Scientist: The target is the metallo-beta-lactamase domain-containing protein.
Target sequence: MNVVKLFFHFVLSNFSNTYILGPVEGGPALIIDPGVMDLPLLNLIERNSFYVKHILVTHNHASHVNGIKTLKRVYDADIYSNMELPFKSEFNKIEDGDELHLDSFDVDVINIPGHSPDSMIFKIQNMLFTGDALLAGEIDHDLTVFQNNELLEKVKEKIFVMDDDILIFPGHGSPTTVKAEKYFNPYLRG
Starting binder sequence: MKKKKNKIILHAYASEKPESAEEIERHLGDFLIQSPEFKKKIKSSEVKIDDDGDYYIELEIET

Backbone model:
């Protein structure tokens, strides 16, 4: 049985979710969508003997990237993103279908264009980190009818073919599962 | 075919420190279990205090 330590850091100022994955015994960790870099987050990282080595960005919206500049001042971390950040920074470009081997974690990169053309989903073991591309019981309410149809088709093609038991950790809102969204999301079922 | 089982130890924090176990349950605990299908994956849930005095929720999840 593999054991993974996951930190869910709810950023109240942004109403966004930051995720940290690290080895149970400490070591190189990855952070997904760092919406803030505050003292509680730093203490959490250091208390678990983590070294943040990898930063994964689902999309470059400010509420998911606000913590990166401060993080980079503390840790020499690599950034993985599809598009440029809203500030000048070097990054490793990622694309749909990429497989990243980041220390103890293997990351599959999945693009679901809909919320934005650069929206990335990261699959790590039995977990999906979906950013704003897929939210529990919801869709992006700013999408046109065409964009909603494109989102639905891509979610069906790429996500709903996966194991129903896969966990979903969105950029906003509550955790969910592939099963929950596939069968019970009123905007995506069909 | 035999599925691979994973154990996830999830530690949930809010960026503003709650003042009590009841406060973090209200702000974050109810939020974490809104999906009934996700709730079914939770084997245990406990409010804890870390060494800095911050409340967090520990979930044990098996997939």
């Amino acid at each position: 049985m593999n054991v993974v330590k996951l930190f869910f850091h709810f950023v109240l100022s942004n109403f966004s979710n930051t995720y940290i994955l690290g080895p149970v015994e400490g070591g190189p960790a990855l952070i997904i969508d760092p919406g803030v870099m505050d003292l509680p987050l730093l203490n959490l990282i250091e208390r678990n003997s983590f070294y943040v080595k990898h930063i994964l960005v689902t999309h470059n919206h400010a509420s998911h990237v606000n913590g990166i500049k401060t993080l980079k001042r503390v840790y020499d971390a690599d950034i993985y993103s599809n598009m440029e950040l809203p500030f000048k920074s070097e990054f490793n470009k990622i694309e749909d279908g990429d497989e990243l081997h980041l220390d103890s974690f293997d990351v599959d990169v999945i693009n679901i264009p809909g919320h934005s053309p650069d929206s990335m989903i990261f699959k790590i073991q039995n977990m999906l980190f979906t950013g704003d591309a897929l939210l529990a019981g919801e869709i992006d309410h700013d999408l046109t009818v065409f964009q909603n149809n494109e989102l639905l088709e891509k979610v069906k093609e790429k996500i709903f073919v996966m194991d129903d038991d896969i966990l979903i950790f969105p950029g906003h809102g509550s955790p969910t599962t592939v099963k929950a969204e596939k069968y019970f999301n009123p905007y995506l079922r069909g | 075919m035999k599925k691979k089982k994973n154990k996830i130890i999830l530690h949930a924090y809010a960026s503003e420190k709650p003042e009590s176990a009841e406060e973090i349950e209200r702000h974050l605990g109810d939020f974490l279990i809104q999906s009934p299908e996700f709730k079914k994956k939770i084997k245990s849930s406990e409010v804890k205090i870390d060494d800095d005095g911050d409340y967090y929720i520990e979930l044990e999840i098996e997939t």
The structures and binding outcomes discussed here all come from a structure prediction model; none is a laboratory measurement.

Scientist: Trial 1 is L10I. Leu10 sits on the binder's first strand and packs against the target's Leu6, Phe8 and Phe169. With this mutation, does the binder hold onto the target more firmly?

Colleague: No, the prediction is that it holds about as firmly as before, so the starting design remains the current lead. Ile10 still packs on the target's Leu6 and Phe169 but loses Phe8. Leucine and isoleucine are similar in size and equally greasy, which probably explains why so little changes.

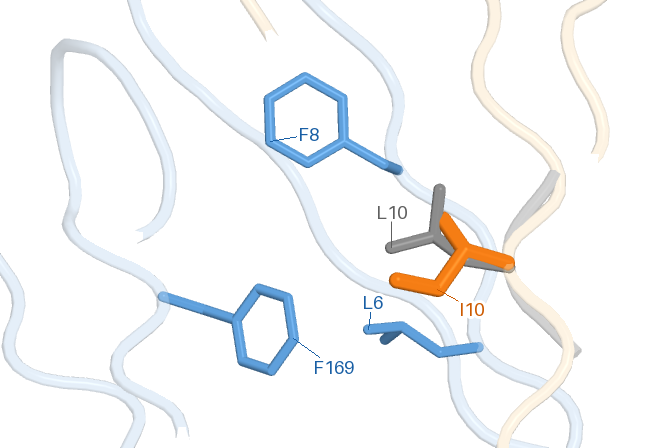
Close-up of L10I, with the old side chain in gray, the new one in orange and the target's Leu6, Phe8 and Phe169 in blue. Throughout, dashed lines are the polar contacts of just the one model drawn; the text goes by what most predictions agree on, which may be fewer bonds.

Scientist: Trial 2 is D50P. Asp50, on the binder's second strand, packs on the target's Arg47 and forms a salt bridge with it. Does this substitution tend to improve or spoil binding?

Colleague: It is predicted to spoil it, and the current lead is unchanged. Pro50 still packs on the target's Arg47, but the salt bridge is gone. Proline has no charge to offer an arginine, and that is the likely cost. The binder's neighbouring Asp52 also stops packing on the target's Asn43.

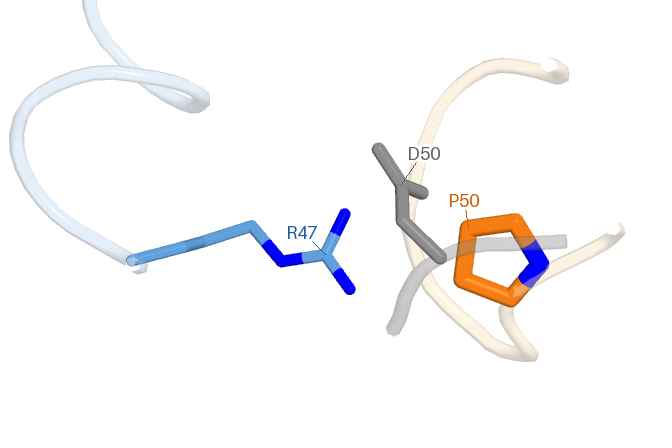
Close-up of D50P, with the target's Arg47.

Scientist: Trial 3 combines K7Y and E16A. Lys7, on the first strand, packs on the target's Met1 and Val3 and pairs backbone to backbone with Asn2 and Val4. Glu16, in a loop, packs on the target's Leu12. Does the pair strengthen the binder's hold?

Colleague: No, binding is predicted to get weaker, and the current lead stays. Tyr7 is left with only slight contact with the target's Asn2, Val3 and Val4, and the strand pairing at this position disappears. Ala16 still packs on Leu12. The lost pairing is the more visible damage, though with two mutations together the blame can't be assigned for certain.

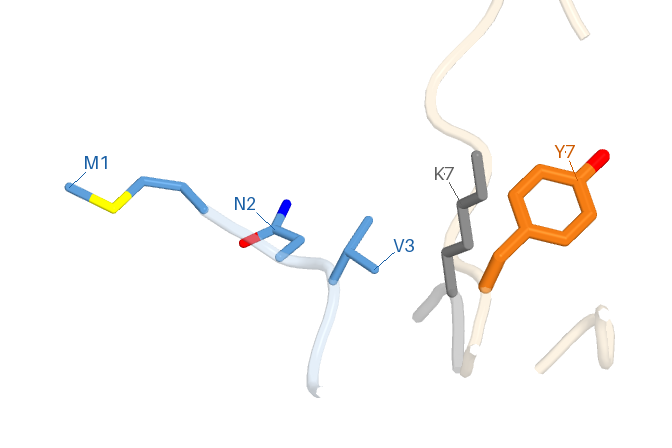
Close-up of K7Y, with the target's Met1, Asn2 and Val3.

Scientist: Trial 4 brings K4L, Y13H and D50Y together. Lys4, in a loop, only grazes the target's Asn2 and Asn126. Tyr13, on the first strand, packs on the target's Leu44, hydrogen-bonds to Arg47 and pairs through its backbone with Phe8 and Phe10. Asp50 holds its salt bridge with Arg47. What happens to binding in this variant?

Colleague: It likely goes down, according to the prediction, so the current lead is kept. Leu4 has no steady contact with the target. His13 keeps the backbone pairing but turns to the target's His9, giving up Leu44 and Arg47. Tyr50 packs on Arg47 without a salt bridge. Two side chains thus let go of the same arginine, a plausible reason for the drop, but the trial doesn't separate the three mutations.

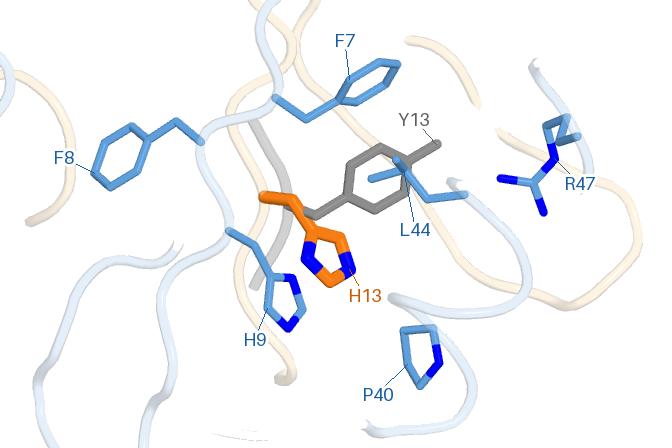
Close-up of Y13H, with the target's Phe7, Phe8, His9, Pro40, Leu44 and Arg47.

Scientist: Trial 5 is S15H. Ser15 lies in the loop after the first strand. Its backbone pairs with that of the target's Phe10, its side chain hydrogen-bonds to the backbone of Leu12, and it packs on Val11. How is the favourability of binding affected?

Colleague: It goes down in the prediction, and the current lead stands. His15 merely brushes the target's Phe10, and both hydrogen bonds are lost. Histidine is much bulkier than serine, so it probably doesn't fit this close backbone contact. Nearby, the binder's Tyr13 loses its hydrogen bond to Arg47 and Glu16 its packing on Leu12.

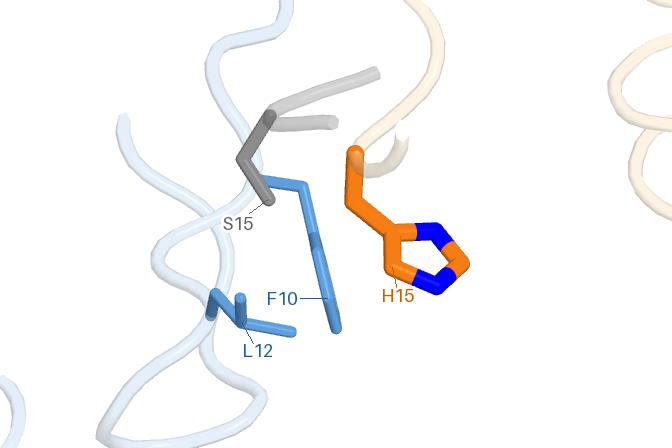
Close-up of S15H, with the old binder laid onto the new pose and the target's Phe10 and Leu12 drawn.

Scientist: Trial 6 joins S15N, F31M and F38Y. Ser15 has the contacts just described. Phe31, on the first helix, packs on the target's Phe8, Gly173 and Ser174. Phe38, on the second helix, packs on Leu167, Phe169, Pro175, Thr176 and Thr177. If the designers choose this set, does the binder hold on more firmly?

Colleague: No, about as firmly as before, by the model's estimate, and the current lead doesn't change. Asn15 keeps both of serine's hydrogen bonds and adds one to the target's Asp38. Met31 packs on Phe8, Phe10 and Gly173, and its backbone hydrogen-bonds to Ser174. Tyr38 keeps Leu167, Pro175 and Thr176 but drops Phe169 and Thr177. Gains and losses may roughly cancel; the individual effects remain hidden.

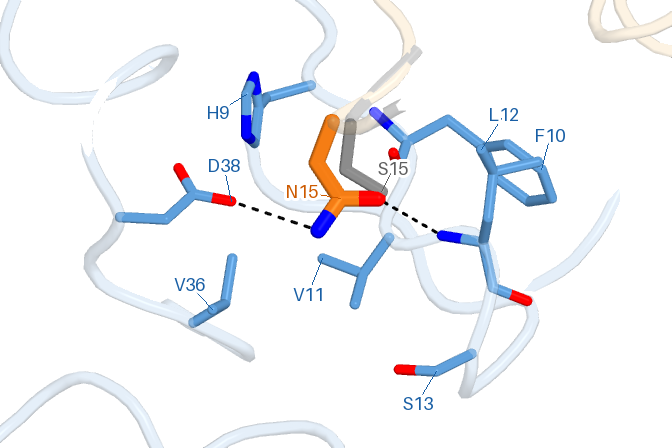
Close-up of S15N, with the target's His9, Phe10, Val11, Leu12, Ser13, Val36 and Asp38.

Scientist: Trial 7 pairs Y13F with D51Q. Tyr13 packs on the target's Leu44 and hydrogen-bonds to Arg47, while Asp51, in a loop, lies only at the edge of Arg47. Does the pair tend to improve or spoil binding?

Colleague: It is expected to spoil it, leaving the current lead in place. Phe13 keeps its backbone pairing with the target's Phe8 and Phe10 but packs on Pro40 instead of Leu44, and it can't replace the hydrogen bond to Arg47 because it lacks tyrosine's hydroxyl. Gln51 has no steady contact. The missing hydroxyl is a reasonable suspect, though D51Q also removes a negative charge near that arginine.

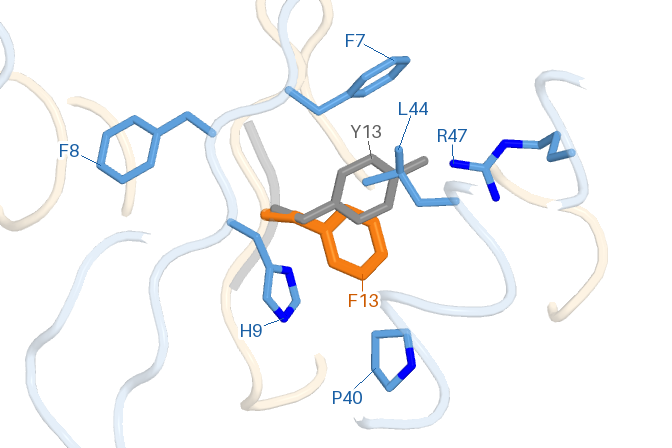
Close-up of Y13F, with the target's Phe7, Phe8, His9, Pro40, Leu44 and Arg47.

Scientist: Trial 8 puts N6Q and K41H together. Asn6, on the first strand, has only light contact with the target's Asn2, Gln125 and Asn126. Lys41, on the second helix, packs on Asp165 and Leu167 and forms a salt bridge with Asp165. Do these mutations strengthen the binder's hold?

Colleague: Yes, binding is predicted to strengthen, and this variant becomes the current lead. Gln6 packs on the target's Gln125 and Asn126, and its side chain hydrogen-bonds to Gln125 and to the backbone of Asn126. His41 keeps its packing but not the salt bridge. Glutamine's extra length probably lets its amide reach polar partners that asparagine misses, but this trial alone can't divide the credit.

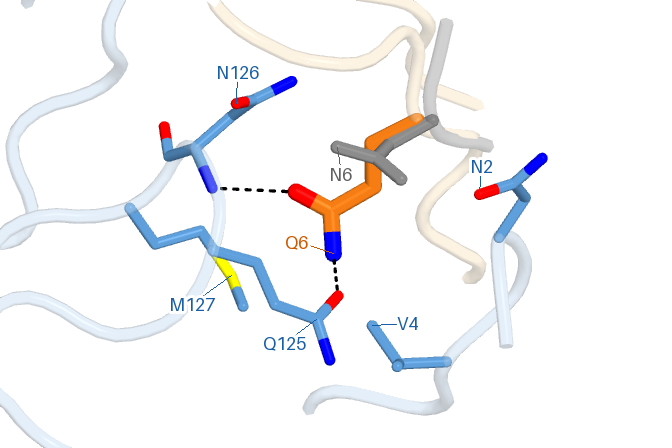
Close-up of N6Q, with the target's Asn2, Val4, Gln125, Asn126 and Met127.

Scientist: Trial 9 is L10Y, made on that new lead. Leu10 still packs on the target's Leu6, Phe8 and Phe169. What happens to binding?

Colleague: It likely goes down, the model suggests, and the current lead is retained. Tyr10 touches the same three target residues, so the trouble seems to lie next door: the binder's Phe31 loses its packing on Phe8, Gly173 and Ser174. Tyrosine is larger than leucine and may crowd that neighbour.

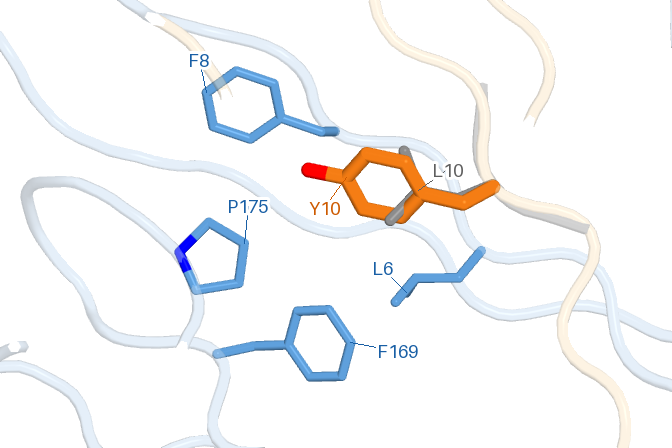
Close-up of L10Y, with the target's Leu6, Phe8, Phe169 and Pro175.

Scientist: Trial 10 is Q6A. In the current lead, Gln6 packs on the target's Gln125 and Asn126 and hydrogen-bonds to Gln125 and to the backbone of Asn126. How is the favourability of binding affected?

Colleague: It goes down, as predicted, so Gln6 stays in the current lead. Ala6 only skims the target's Asn2, Gln125 and Asn126. Alanine is too short and has no polar group to replace those hydrogen bonds. As a single mutation, this shows that the model values the glutamine side chain here.

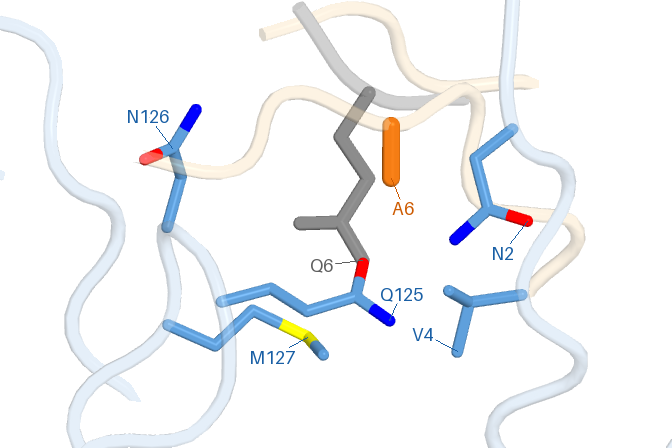
Close-up of Q6A, with the target's Asn2, Val4, Gln125, Asn126 and Met127.

Scientist: Trial 11 is K4Q. Lys4 meets the target through its own backbone, which hydrogen-bonds to Asn126. Does the binder hold on more firmly with glutamine here?

Colleague: No, about as firmly as before in the prediction, and the current lead stays. Gln4 makes the same backbone hydrogen bond to the target's Asn126. Since the contact doesn't involve the side chain, swapping one polar side chain for another probably matters little.

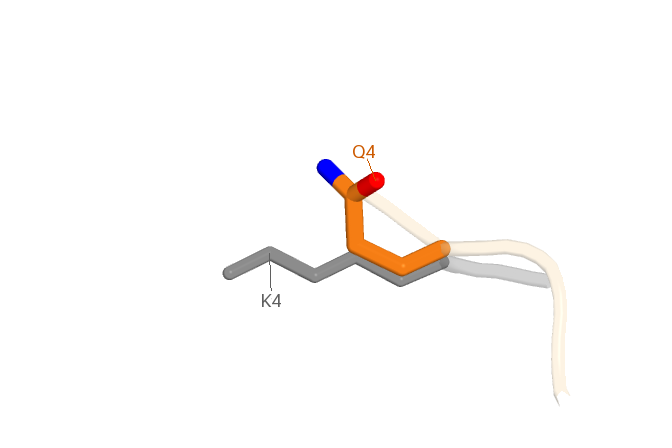
Close-up of K4Q, where no target residue is close enough to be drawn.

Scientist: Trial 12 is F31I. Phe31 packs on the target's Phe8, Gly173 and Ser174. Does the change tend to improve or spoil binding?

Colleague: It is predicted to improve it, and F31I joins the current lead. Ile31 packs on the target's Phe10, and its backbone hydrogen-bonds to Ser174. Isoleucine is smaller but still greasy, so it may settle more easily against this surface. The contacts don't fully explain the gain, since the binder's Leu32 also loses its packing on Pro175.

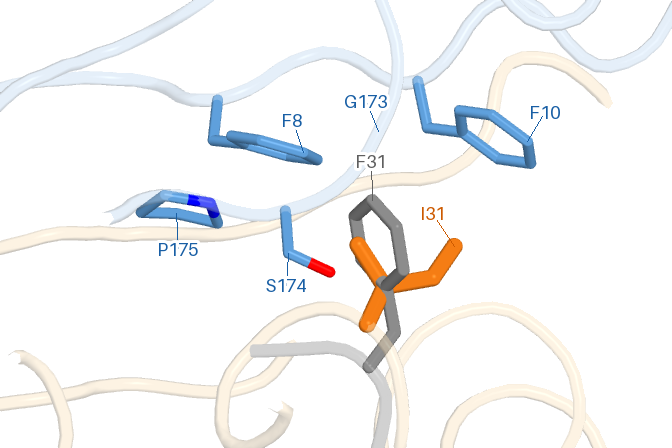
Close-up of F31I, with the target's Phe8, Phe10, Gly173, Ser174 and Pro175.

Scientist: Trial 13 groups M1V, F38M and T63L. Met1 hardly meets the target's Asp163. Phe38 packs on Leu167, Phe169, Pro175, Thr176 and Thr177. Thr63, on the third strand, packs on Asn126 and Leu167, and its side chain hydrogen-bonds to the backbone of Asp165. Does the group strengthen the binder's hold?

Colleague: No, the model expects weaker binding, and the current lead is unchanged. Val1 has no steady contact. Met38 keeps everything except the target's Phe169, and Leu63 keeps its packing but, being nonpolar, can't make the hydrogen bond. Either of those losses could contribute, and the binder's Lys3 also stops packing on Asn126 and Asp163. No single mutation can be blamed.

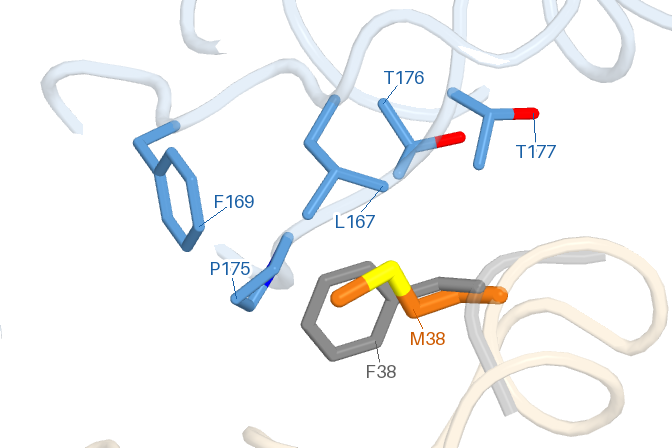
Close-up of F38M, with the target's Leu167, Phe169, Pro175, Thr176 and Thr177.

Scientist: Trial 14 combines K3H, A12G and S15D. Lys3, in a loop, packs on the target's Asn126, Asp163, Asp165 and Ile166. Ala12, on the first strand, packs on Phe8. Ser15 hydrogen-bonds to the backbones of Phe10 and Leu12. What happens to binding?

Colleague: It likely goes down by a large margin, according to the prediction, and the current lead stays. His3 has no steady contact with the target, Gly12 only grazes Phe8, and Asp15 is left near Leu12 without its hydrogen bonds. Losing lysine's positive charge beside two aspartates may hurt, but the three effects are tangled together.

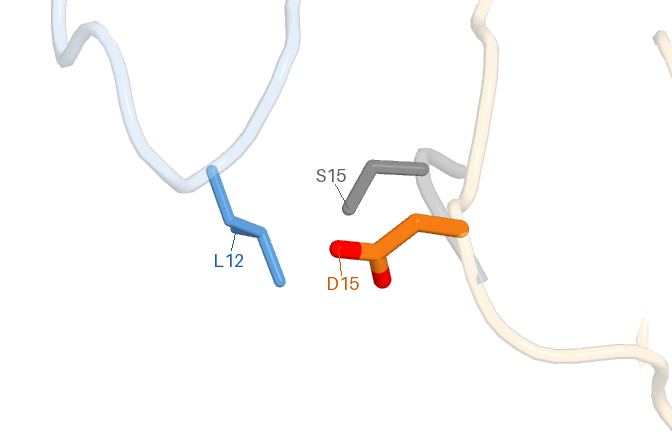
Close-up of S15D in trial 14, with the old binder laid onto the new pose and the target's Leu12 drawn.

Scientist: Trial 15 sets E19L, H27I and D51E together. Glu19, in a loop, has no steady contact. His27, on the first helix, packs on the target's Leu12. Asp51 sits at the edge of Arg47. How is the favourability of binding affected?

Colleague: It goes up in the prediction, and all three mutations enter the current lead. Glu51 now packs on the target's Arg47, where a longer acidic side chain plausibly suits the positive charge. Leu19 comes only lightly near Leu12, and Ile27 trades Leu12 for slight contact with Phe10. The binder's Glu16 gains side-chain hydrogen bonds to the backbones of Leu12 and Ser13. Which mutation matters most is unresolved.

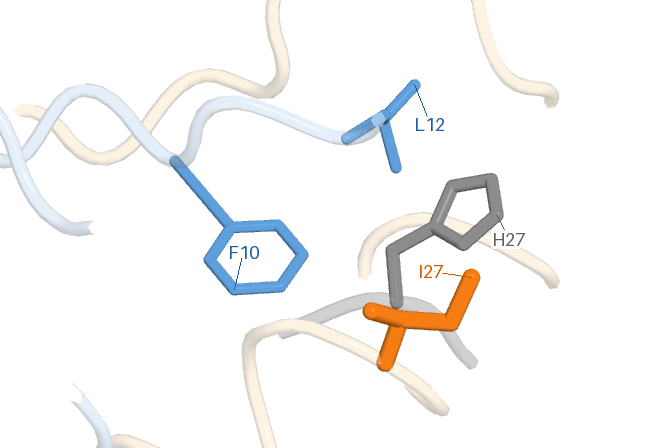
Close-up of H27I, with the target's Phe10 and Leu12.

Scientist: Trial 16 is Q6M. Gln6 still has its packing and hydrogen bonds at the target's Gln125 and Asn126. Does methionine make the binder hold on more firmly?

Colleague: No, about as firmly as before, the model predicts, so the current lead keeps Gln6. Met6 loses the hydrogen bonds but packs on the target's Asn2, Val4, Gln125 and Asn126. Wider greasy contact may make up for the missing polar bonds.

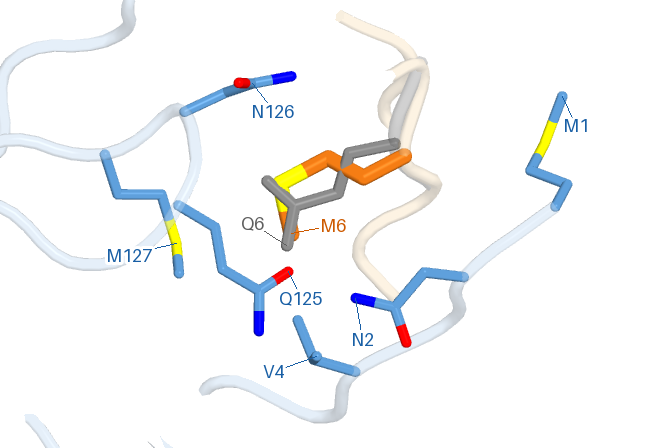
Close-up of Q6M, with the target's Met1, Asn2, Val4, Gln125, Asn126 and Met127.

Scientist: Trial 17 has K3H, S15D and I33L. Lys3 packs on the target's Asn126, Asp163, Asp165 and Ile166. Ser15 pairs with the backbone of Phe10, and its side chain hydrogen-bonds to the backbones of Phe10 and Leu12. Ile33, on the first helix, has no steady contact. Does this set tend to improve or spoil binding?

Colleague: It is predicted to spoil it badly, and the current lead holds. His3 again loses its steady contacts. Asp15 keeps the backbone pairing and the hydrogen bond to Leu12's backbone, but its negative charge lies close to the target's Asp38, where repulsion is likely. Leu33 remains out of contact. K3H and S15D appear together here as in trial 14, so their shares can't be separated.

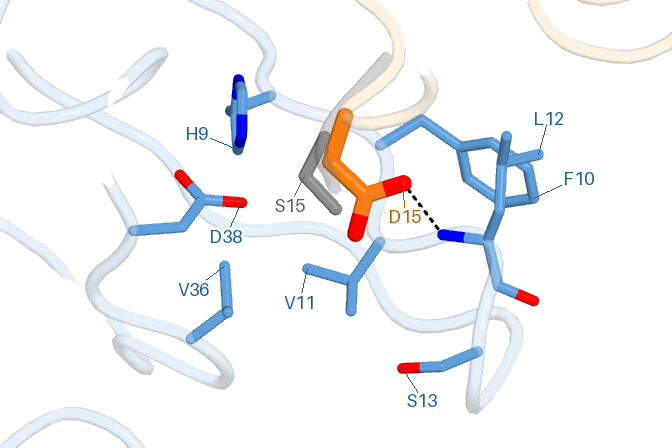
Close-up of S15D in trial 17, with the target's His9, Phe10, Val11, Leu12, Ser13, Val36 and Asp38.

Scientist: Trial 18 is I8L. Ile8, on the first strand, packs on the target's Val4, Leu6 and Met127. Does leucine strengthen the binder's hold?

Colleague: No, binding is predicted to get weaker, and the current lead is unchanged. Leu8 keeps the target's Leu6 and Met127 but loses Val4, and the binder's Lys3 loses its packing on Asn126, Asp163 and Ile166. The two side chains are equally greasy, so the difference in shape is the likelier cause.

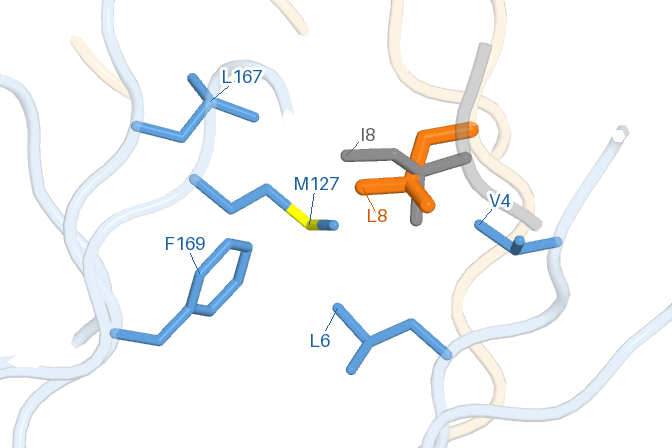
Close-up of I8L, with the target's Val4, Leu6, Met127, Leu167 and Phe169.

Scientist: Which design is best overall, and how does it compare with the start?

Colleague: It is the variant from trial 15, carrying N6Q, K41H, F31I, E19L, H27I and D51E. Its predicted binding is far better than that of the starting design.
Best binder sequence: MKKKKQKIILHAYASEKPLSAEEIERILGDILIQSPEFKKHIKSSEVKIDEDGDYYIELEIET

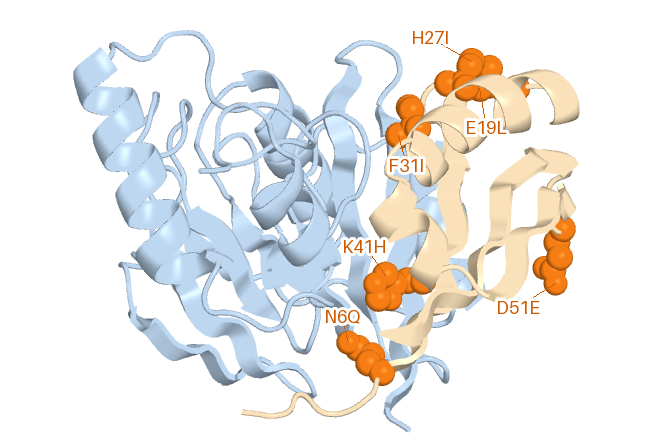
The whole final complex, with the target in pale blue, the binder in pale orange and the side chains that differ from the start as orange spheres.

Scientist: What, then, does this target want from a binder?

Colleague: The predictions favor a first strand that pairs backbone to backbone with the target's edge from Asn2 to Phe10. On it, position 8 prefers isoleucine to leucine, while position 10 accepts leucine or isoleucine but not the bulkier tyrosine. Position 6 wants a side chain long enough to reach Gln125 and Asn126: glutamine and methionine score alike, and alanine falls short.

At the target's Arg47, keep acidic side chains. Asp50 earns its place, since proline there weakens predicted binding, and Glu51 belongs to a favorable set. Tyr13 probably helps through its hydroxyl, though both of its replacements came with other mutations.

Position 15 wants something small and polar that can bond to the target's backbone. Serine works, asparagine is tolerated within a mixed set, and histidine is too much. Aspartate is suspect near the target's Asp38, and so is replacing Lys3 beside Asp163 and Asp165, but those two changes were only tried together.

On the helices, position 31 favors isoleucine over phenylalanine. Phe38 fills a greasy patch around Leu167 and Phe169; tyrosine is tolerated in company, while methionine appears only in a weaker set. Avoid, above all, trading away the strand pairing, the charges facing Arg47 or the close fit at position 15.